The target is a putative DNA-binding protein from Streptomyces, and the sequence used here may be a single domain of it. The binder is a minibinder, a small helical protein of 87 residues. Every structure and every effect described here is computed from a model; they are plausible expectations that no experiment has checked.

Target: MYVQIAEHIADQIRAGSLPVGARLASEPDLAAHYGVGINTLRRAIRELRERGVADTVPAKGTYVIAMPESSTGG

Starting binder: SPSSAANPPLNPAEEERAFRALVRLLYEMRQAFKKLRRGEISPGEFRRRLRDIRRRAKRALPGAPDMMRVFEKTLRYFEREFRKILQ

Structure prediction before any mutation:
């Protein structure tokens, strides 16, 4: 579940609807949007951070910091 | 204000000012790159804007390591993309 959420967010970044430098919606709002618990959503965000796509300023939000890598073929 | 032992935080007013600066600088970075891709500014103008953005961050973000980290990672991304455009 959290992997699919992370990929959906990554797809939005690739498509440009979430540009690099933009802030993601809050964790509670994202959890509600995807219909999952907060811990599942946080795990999805952690996945994006580990991939170098997002980074978090505590109490201020999570920011898109790079374009996700496409697969080897794009 | 409560602080970590390694790097004491800014007071709340300083933190808010740093955060507002971060938000503005990230926006300016994104807009400058968009304009570069659309041919609305030259590569030289883009480089000048990034230099100015970096200078302003160095004044605004000391004492806010999480904000500086987000700024630097984002700046590094746009610098890489700029380098690709020059090739």
């Amino acid at each position: 579940m959290y992997v699919q959420i992370a990929e959906h967010i990554a797809d939005q970044i690739r498509a440009g609807s979430l540009p690099v430098g933009a802030r993601l919606a809050s964790e509670p709002d994202l959890a509600a949007h995807y219909g999952v618990g907060i811990n599942t959503l946080r795990r999805a965000i952690r996945e994006l951070r580990e991939r170098g796509v997002a980074d978090t300023v505590p109490a201020k939000g999570t920011y898109v910091i790079a374009m996700p890598e496409s697969s080897t073929g794009g | 204000s409560p602080s970590s032992a390694a790097n004491p935080p800014l007071n709340p007013a300083e933190e808010e000012r740093a955060f507002r600066a971060l938000v503005r600088l990230l926006y300016e970075m994104r807009q400058a790159f968009k304009k570069l891709r659309r041919g609305e500014i030259s590569p030289g103008e883009f480089r000048r804007r990034l230099r100015d953005i970096r200078r302003r961050a160095k004044r605004a973000l000391p004492g806010a390591p999480d904000m500086m980290r987000v700024f630097e990672k984002t700046l590094r991304y746009f610098e890489r993309e700029f380098r690709k455009i020059l090739q």

The site on the target combines strand residues Asp55, Thr56, Val57, Lys60, Tyr63 and Val64 with loop residues Pro19 to Arg23, Pro58 and Ile65 to Met67. It is a mixed surface: an acidic spot at Asp55, a basic one at Lys60, and greasy or aromatic patches around Val57, Tyr63, Val20 and Met67.

The starting binder covers it with two helices. From helix 1, Glu16 pairs with target Lys60, Phe19 lies against Lys60 and Tyr63, Leu26 touches Tyr63, and Arg30 rests on Pro19. From helix 3, Arg69 and Lys73 form salt bridges with Asp55, Val70 sits among Asp55, Val57 and Tyr63, and Tyr77 and Phe78 reach the loop at Val20. Each round below changes the working design, meaning the best version so far.

## Round 1: p.Leu22Phe

In this binder, p.Leu22Phe is predicted to boost binding, and it enters the working design. Position 22 is on helix 1, facing the target strands. Leu22 makes only marginal contact with target Val57, whereas Phe22 rests firmly on both Val57 and Tyr63. Phe19 gives up its own contact with Tyr63 but keeps Lys60. The likely reason for the gain is that a larger aromatic side chain covers more of this apolar patch.

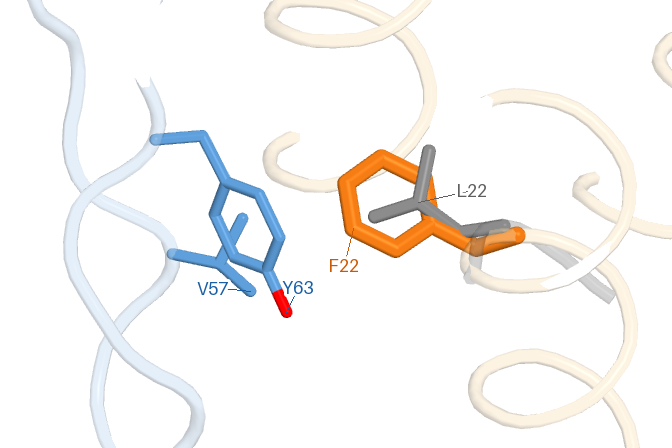
Close-up of p.Leu22Phe, with the old side chain in gray, the new one in orange, and target residues Val57 and Tyr63 in blue. Each close-up shows one of several predicted models, with close polar atoms joined by dashes; the text follows the consensus of the predictions, so the two can differ.

## Round 2: p.Phe22Val

The binder bearing p.Phe22Val is expected to engage the target far less tightly than the working design does, so Phe22 stays. Val22 has no steady contact with the target, and the hold on Val57 and Tyr63 from this position disappears. Phe19 and Met67 both move onto Tyr63, and Leu26 touches Gly21, but these gains do not make up the deficit. Valine is probably too short to fill the space that phenylalanine occupies.

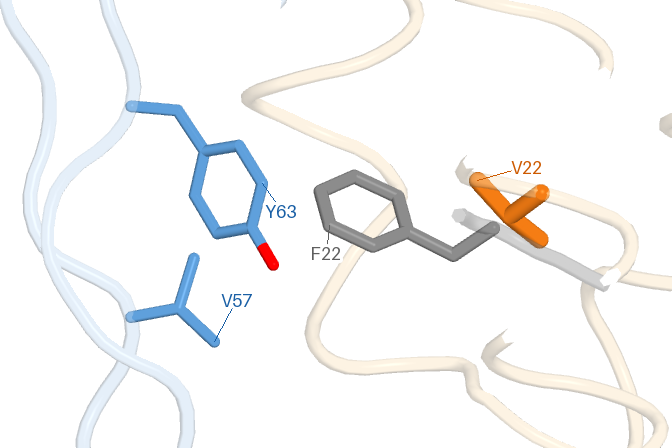
Close-up of p.Phe22Val beside target residues Val57 and Tyr63.

## Round 3: p.Phe22Met with p.Met67Val

Predicted binding with p.Phe22Met and p.Met67Val together worsens by a large margin, and neither change is kept. Met22 still touches target Tyr63 but no longer Val57. On helix 3, Val67 keeps the contact with Val57 that Met67 makes. Glu15 also loses its contact with Lys60. The loss of aromatic surface at position 22 may contribute, but the two changes arrive together and their shares cannot be separated.

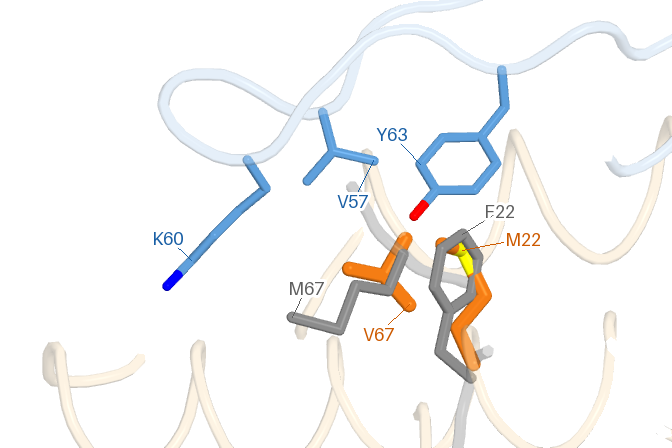
Close-up of p.Phe22Met and p.Met67Val beside target residues Val57, Lys60 and Tyr63.

## Round 4: p.Phe19Arg

In this binder, p.Phe19Arg is predicted to reduce binding severely, and the working design keeps Phe19. This helix 1 residue lies against target Lys60, with its ring over the lysine side chain. Arg19 has only a marginal contact there. Like charges repel, so a positive arginine is probably a poor neighbor for a positive lysine.

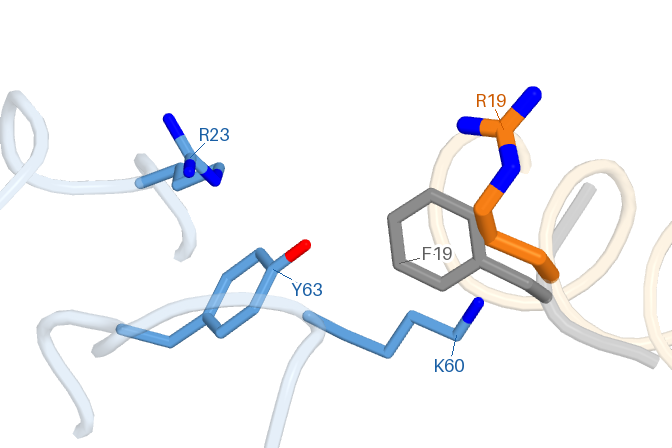
Close-up of p.Phe19Arg beside target residues Arg23, Lys60 and Tyr63.

## Round 5: p.Met67Leu with p.Arg69His

The binder bearing p.Met67Leu and p.Arg69His is modelled as engaging the target far less tightly than the working design does, and both changes are dropped. In the working design, Met67 covers target Val57, while Arg69 pairs with Asp55 and hydrogen-bonds to the backbone of Thr56. The model does not place either new side chain reliably, so its contacts cannot explain the result. Histidine carries a weaker, less certain positive charge than arginine, which may matter opposite Asp55, but the leucine could also be at fault.

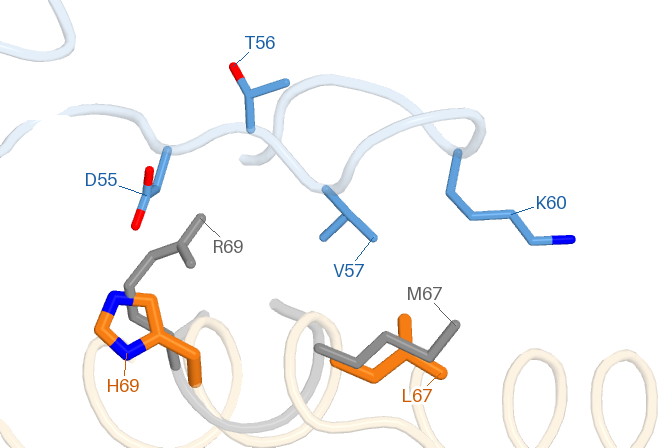
Close-up of p.Met67Leu and p.Arg69His beside target residues Asp55, Thr56, Val57 and Lys60.

## Round 6: p.Lys73Arg with p.Tyr77Arg

Binding with p.Lys73Arg and p.Tyr77Arg is predicted to worsen greatly, and the working design is unchanged. Both positions are on helix 3. Lys73 forms a salt bridge with target Asp55 and touches Ile65; Tyr77 covers Val20, Ala66 and Met67. Neither arginine is placed with confidence. The first change preserves positive charge, while the second puts charge where an aromatic ring meets apolar residues. That makes p.Tyr77Arg the more obvious suspect, though this round cannot settle it.

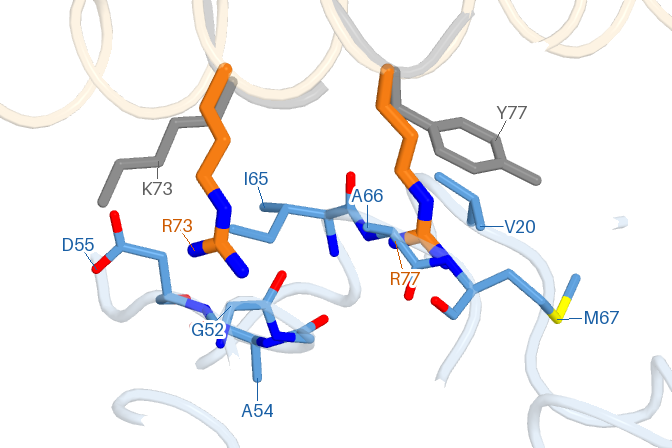
Close-up of p.Lys73Arg and p.Tyr77Arg, laid onto the earlier design's pose, beside target residues including Asp55, Val20, Ile65, Ala66 and Met67.

## Round 7: p.Thr74Val

In this binder, p.Thr74Val is predicted to boost binding, and it joins the working design. Position 74 is on helix 3, above the target loops. Thr74 only grazes Val20, Gly21, Val64 and Ile65. Val74 makes firmer contact with Gly21 and Ile65. Valine is about the same size as threonine but has no hydroxyl, so it probably suits this largely apolar spot better.

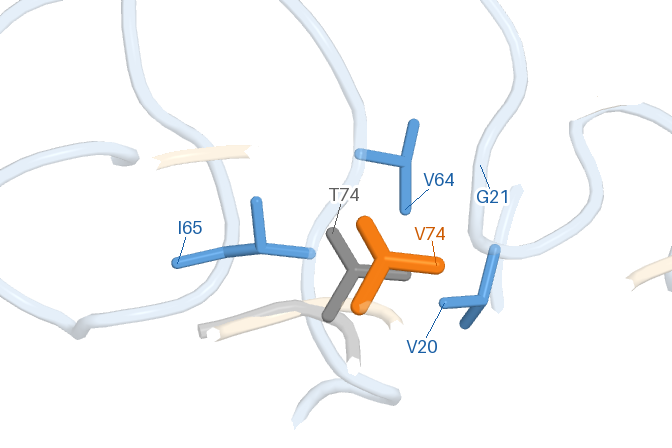
Close-up of p.Thr74Val beside target residues Val20, Gly21, Val64 and Ile65.

## Round 8: p.Asn11Thr

The binder bearing p.Asn11Thr is expected to engage the target about as tightly as the working design does, and the change is not carried forward. Position 11 is in the loop before helix 1, and neither side chain makes a steady contact with the target. The salt bridge between Glu16 and target Lys60 is absent from this model, yet the prediction hardly moves. That bridge may therefore contribute little.

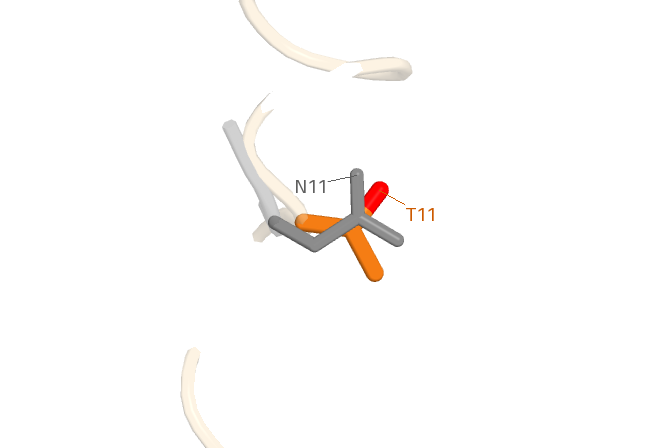
Close-up of p.Asn11Thr, where no target residue is close enough to be drawn.

## Round 9: p.Glu16Arg with p.Phe19Met

Binding with p.Glu16Arg and p.Phe19Met is predicted to worsen, and the working design keeps Glu16 and Phe19. Arg16 loses the salt bridge to target Lys60 and finds no steady contact of its own, though Glu15 takes up pairing with that lysine. Met19 touches both Lys60 and Tyr63, one more residue than Phe19 does. Placing positive charge near Lys60 may be unfavorable, but the loss of the ring at position 19 could be equally to blame.

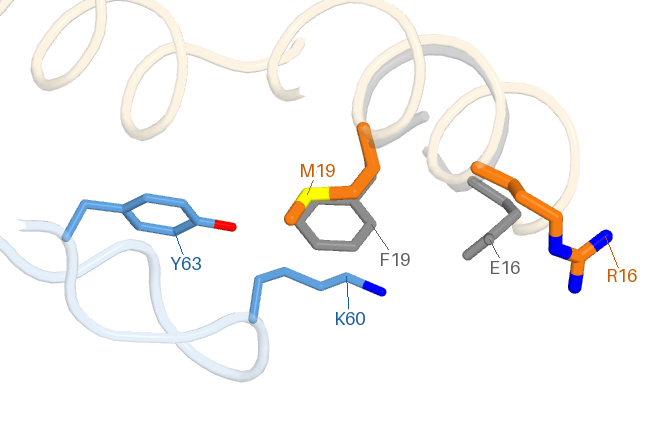
Close-up of p.Glu16Arg and p.Phe19Met beside target residues Lys60 and Tyr63.

## Round 10: p.Phe19Lys

In this binder, p.Phe19Lys is predicted to reduce binding severely, and Phe19 remains. Lys19 has only a slight contact with target Lys60, where the phenylalanine ring had rested firmly. As with arginine at this position, the probable problem is one positive charge facing another, along with the loss of the apolar ring.

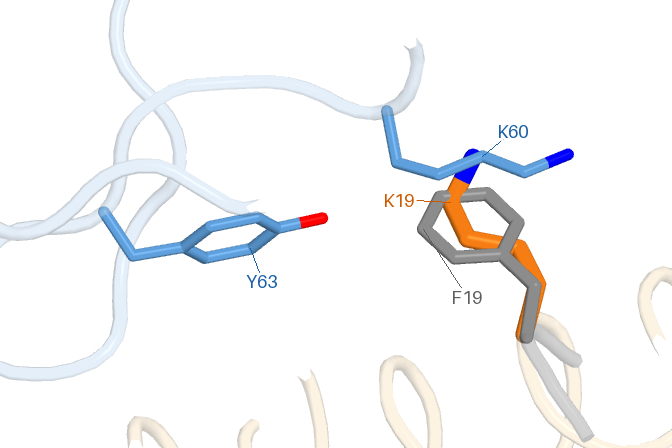
Close-up of p.Phe19Lys beside target residues Lys60 and Tyr63.

## Round 11: p.Val23Glu with p.Phe78Tyr

The binder bearing p.Val23Glu and p.Phe78Tyr is predicted to engage the target more tightly than the working design does, and both changes are adopted. On helix 1, Val23 barely reaches target Tyr63, while Glu23 lies against it and forms a hydrogen bond. On helix 3, Tyr78 keeps the contact Phe78 makes with Val20 and adds a hydrogen bond to that residue's backbone. Val74 now touches Val20 too, while the bridge from Glu16 to Lys60 is lost. The added polar groups plausibly help, but this round does not show which change matters more.

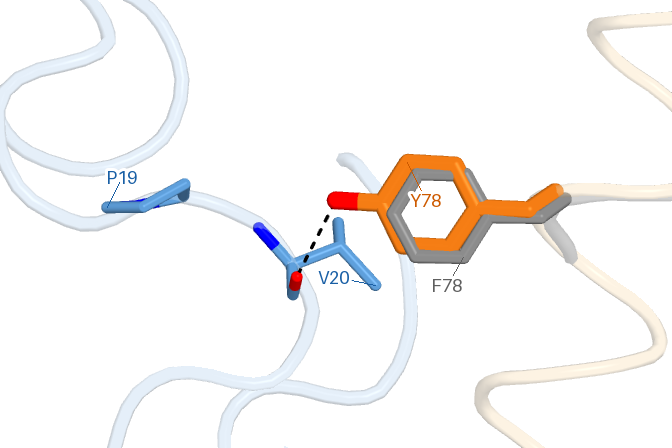
Close-up of p.Phe78Tyr beside target residues Pro19 and Val20.

## Round 12: p.Tyr77Phe

Binding with p.Tyr77Phe is predicted to hold at about the same level, and the working design keeps Tyr77. Phe77 touches the same target residues as Tyr77: Val20, Ala66 and Met67. The two side chains differ only by a hydroxyl, which makes no listed contact with the target. The aromatic ring is probably what counts here.

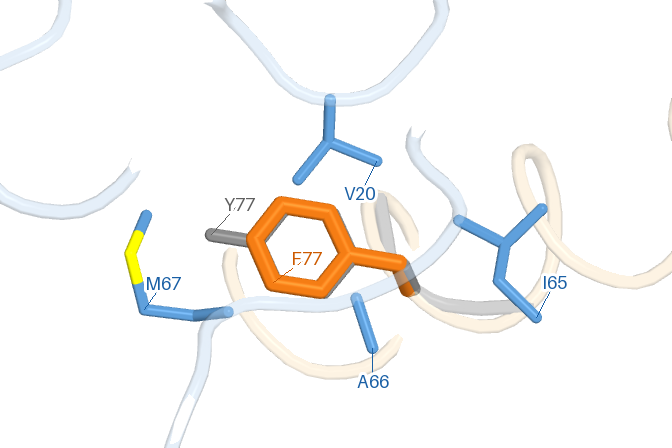
Close-up of p.Tyr77Phe beside target residues Val20, Ile65, Ala66 and Met67.

## Round 13: p.Glu23Leu

In this binder, p.Glu23Leu is not predicted to alter binding noticeably, and Glu23 stays. Leu23 still lies against target Tyr63 but cannot form the hydrogen bond that Glu23 makes. Leucine's apolar bulk may compensate for the lost polar contact. The hydrogen bond therefore looks useful at most, not essential.

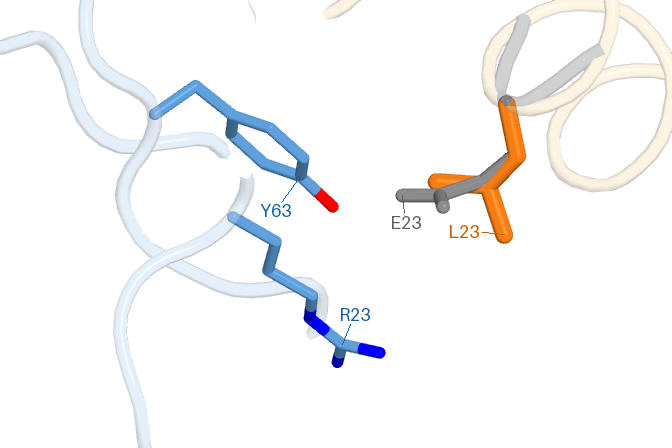
Close-up of p.Glu23Leu beside target residues Arg23 and Tyr63.

## Round 14: p.Phe19Trp

The binder bearing p.Phe19Trp is modelled as engaging the target about as tightly as the working design does, so the change is not carried forward. Trp19 keeps the contact with target Lys60 and adds a hydrogen bond to Tyr63. Nearby, Glu16 pairs with Lys60 and the binder's Glu23 with the target's Arg23, while Met67 lets go of Lys60. Another large aromatic side chain is evidently tolerated in the model, but the extra contacts bring no clear predicted gain.

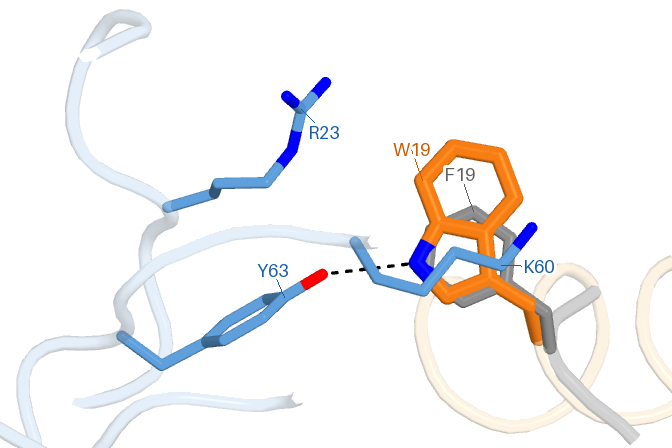
Close-up of p.Phe19Trp beside target residues Arg23, Lys60 and Tyr63.

## Round 15: p.Glu15Phe

Binding with p.Glu15Phe is predicted to hold, with no clear shift either way, and Glu15 is retained. This residue sits near the start of helix 1, against target Lys60. Phe15 keeps that contact without a negative charge, and Glu16 regains its salt bridge to the same lysine. Either an acidic or an aromatic side chain seems able to sit beside Lys60 from here.

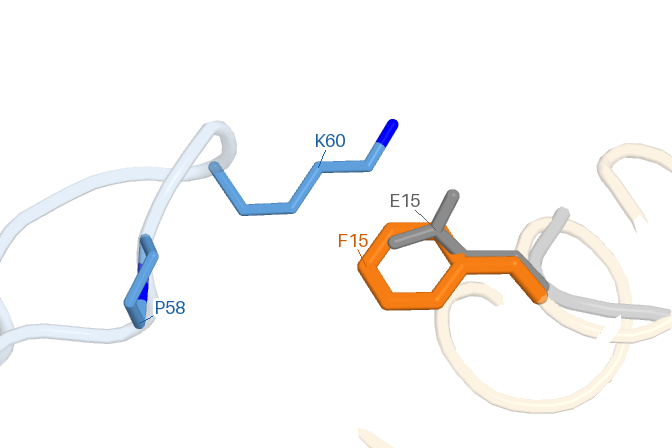
Close-up of p.Glu15Phe beside target residues Pro58 and Lys60.

## Round 16: p.Phe19Glu with p.Tyr77Lys

In this binder, p.Phe19Glu and p.Tyr77Lys together are predicted to reduce binding severely, and neither is kept. Glu19 stays against target Lys60 and forms a salt bridge with it, as does Glu15. Lys77 still touches Val20, Ala66 and Met67. The contacts alone therefore do not explain the fall. One possibility is that both positions favor an aromatic ring over a charged chain, but the pair cannot be divided.

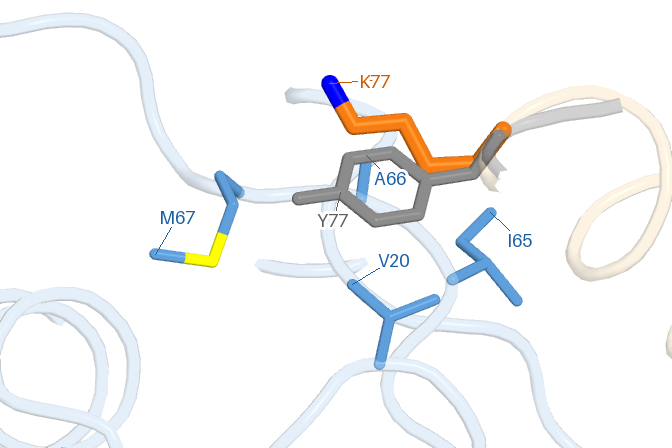
Close-up of p.Tyr77Lys beside target residues Val20, Ile65, Ala66 and Met67.

## Round 17: p.Asp66Asn

The binder bearing p.Asp66Asn is expected to engage the target about as tightly as the working design does, and Asp66 stays. Position 66 is at the start of the helix 3 contact surface. Asn66 keeps the contacts with target Val57 and Pro58. Since the two side chains are similar in size, the negative charge itself probably matters little here.

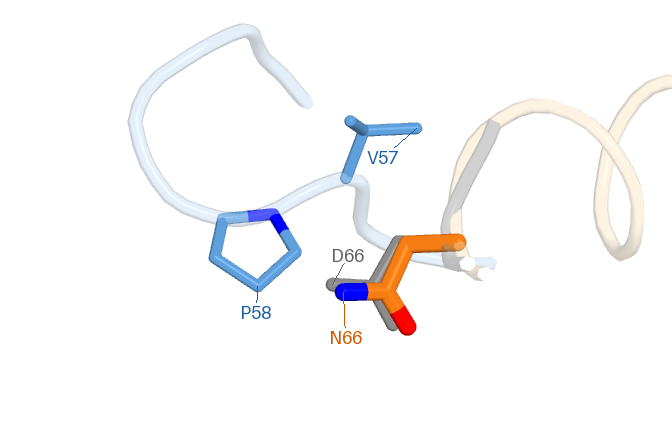
Close-up of p.Asp66Asn beside target residues Val57 and Pro58.

## The resulting design

The best design is the version reached in round 11. It carries p.Leu22Phe, p.Val23Glu, p.Thr74Val and p.Phe78Tyr, and is predicted to bind far better than the starting binder. The model is confident of its interface.

Final binder: SPSSAANPPLNPAEEERAFRAFERLLYEMRQAFKKLRRGEISPGEFRRRLRDIRRRAKRALPGAPDMMRVFEKVLRYYEREFRKILQ

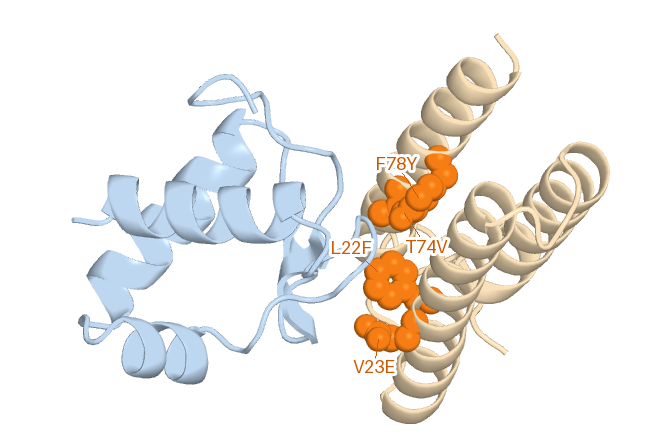
The whole final complex, with the target in pale blue, the binder in pale orange, and the side chains that differ from the start as orange spheres.

## What this target wants from a binder

The predictions favor a binder that sets aromatic side chains on helix 1 against the strands. Position 22 is best served by phenylalanine, which covers Val57 and Tyr63; leucine is weaker and valine much weaker. Position 19, over Lys60, accepts phenylalanine or tryptophan and should avoid lysine and arginine. Methionine and glutamate there appear only in losing pairs, so they remain doubtful. Position 23 can carry glutamate or leucine against Tyr63.

On helix 3, position 74 favors a small apolar side chain such as valine, close to Gly21 and Ile65. Position 77 works with tyrosine or phenylalanine over Val20, Ala66 and Met67; lysine and arginine look risky, though each was tried only alongside another change. Tyrosine at 78 is a sensible choice at Val20, though its benefit is not separated from that of Glu23.

Arg69 and Lys73 both answer the acidic Asp55 and are prudent to keep, as is Met67, although none of the three was tested alone. Positions 11, 15 and 66 tolerate the substitutions tried, which leaves some room for changes made for other reasons. Above all, the predictions advise against placing positive charge over Lys60 and against giving up well-placed aromatic surface, even when a replacement still appears to touch the target.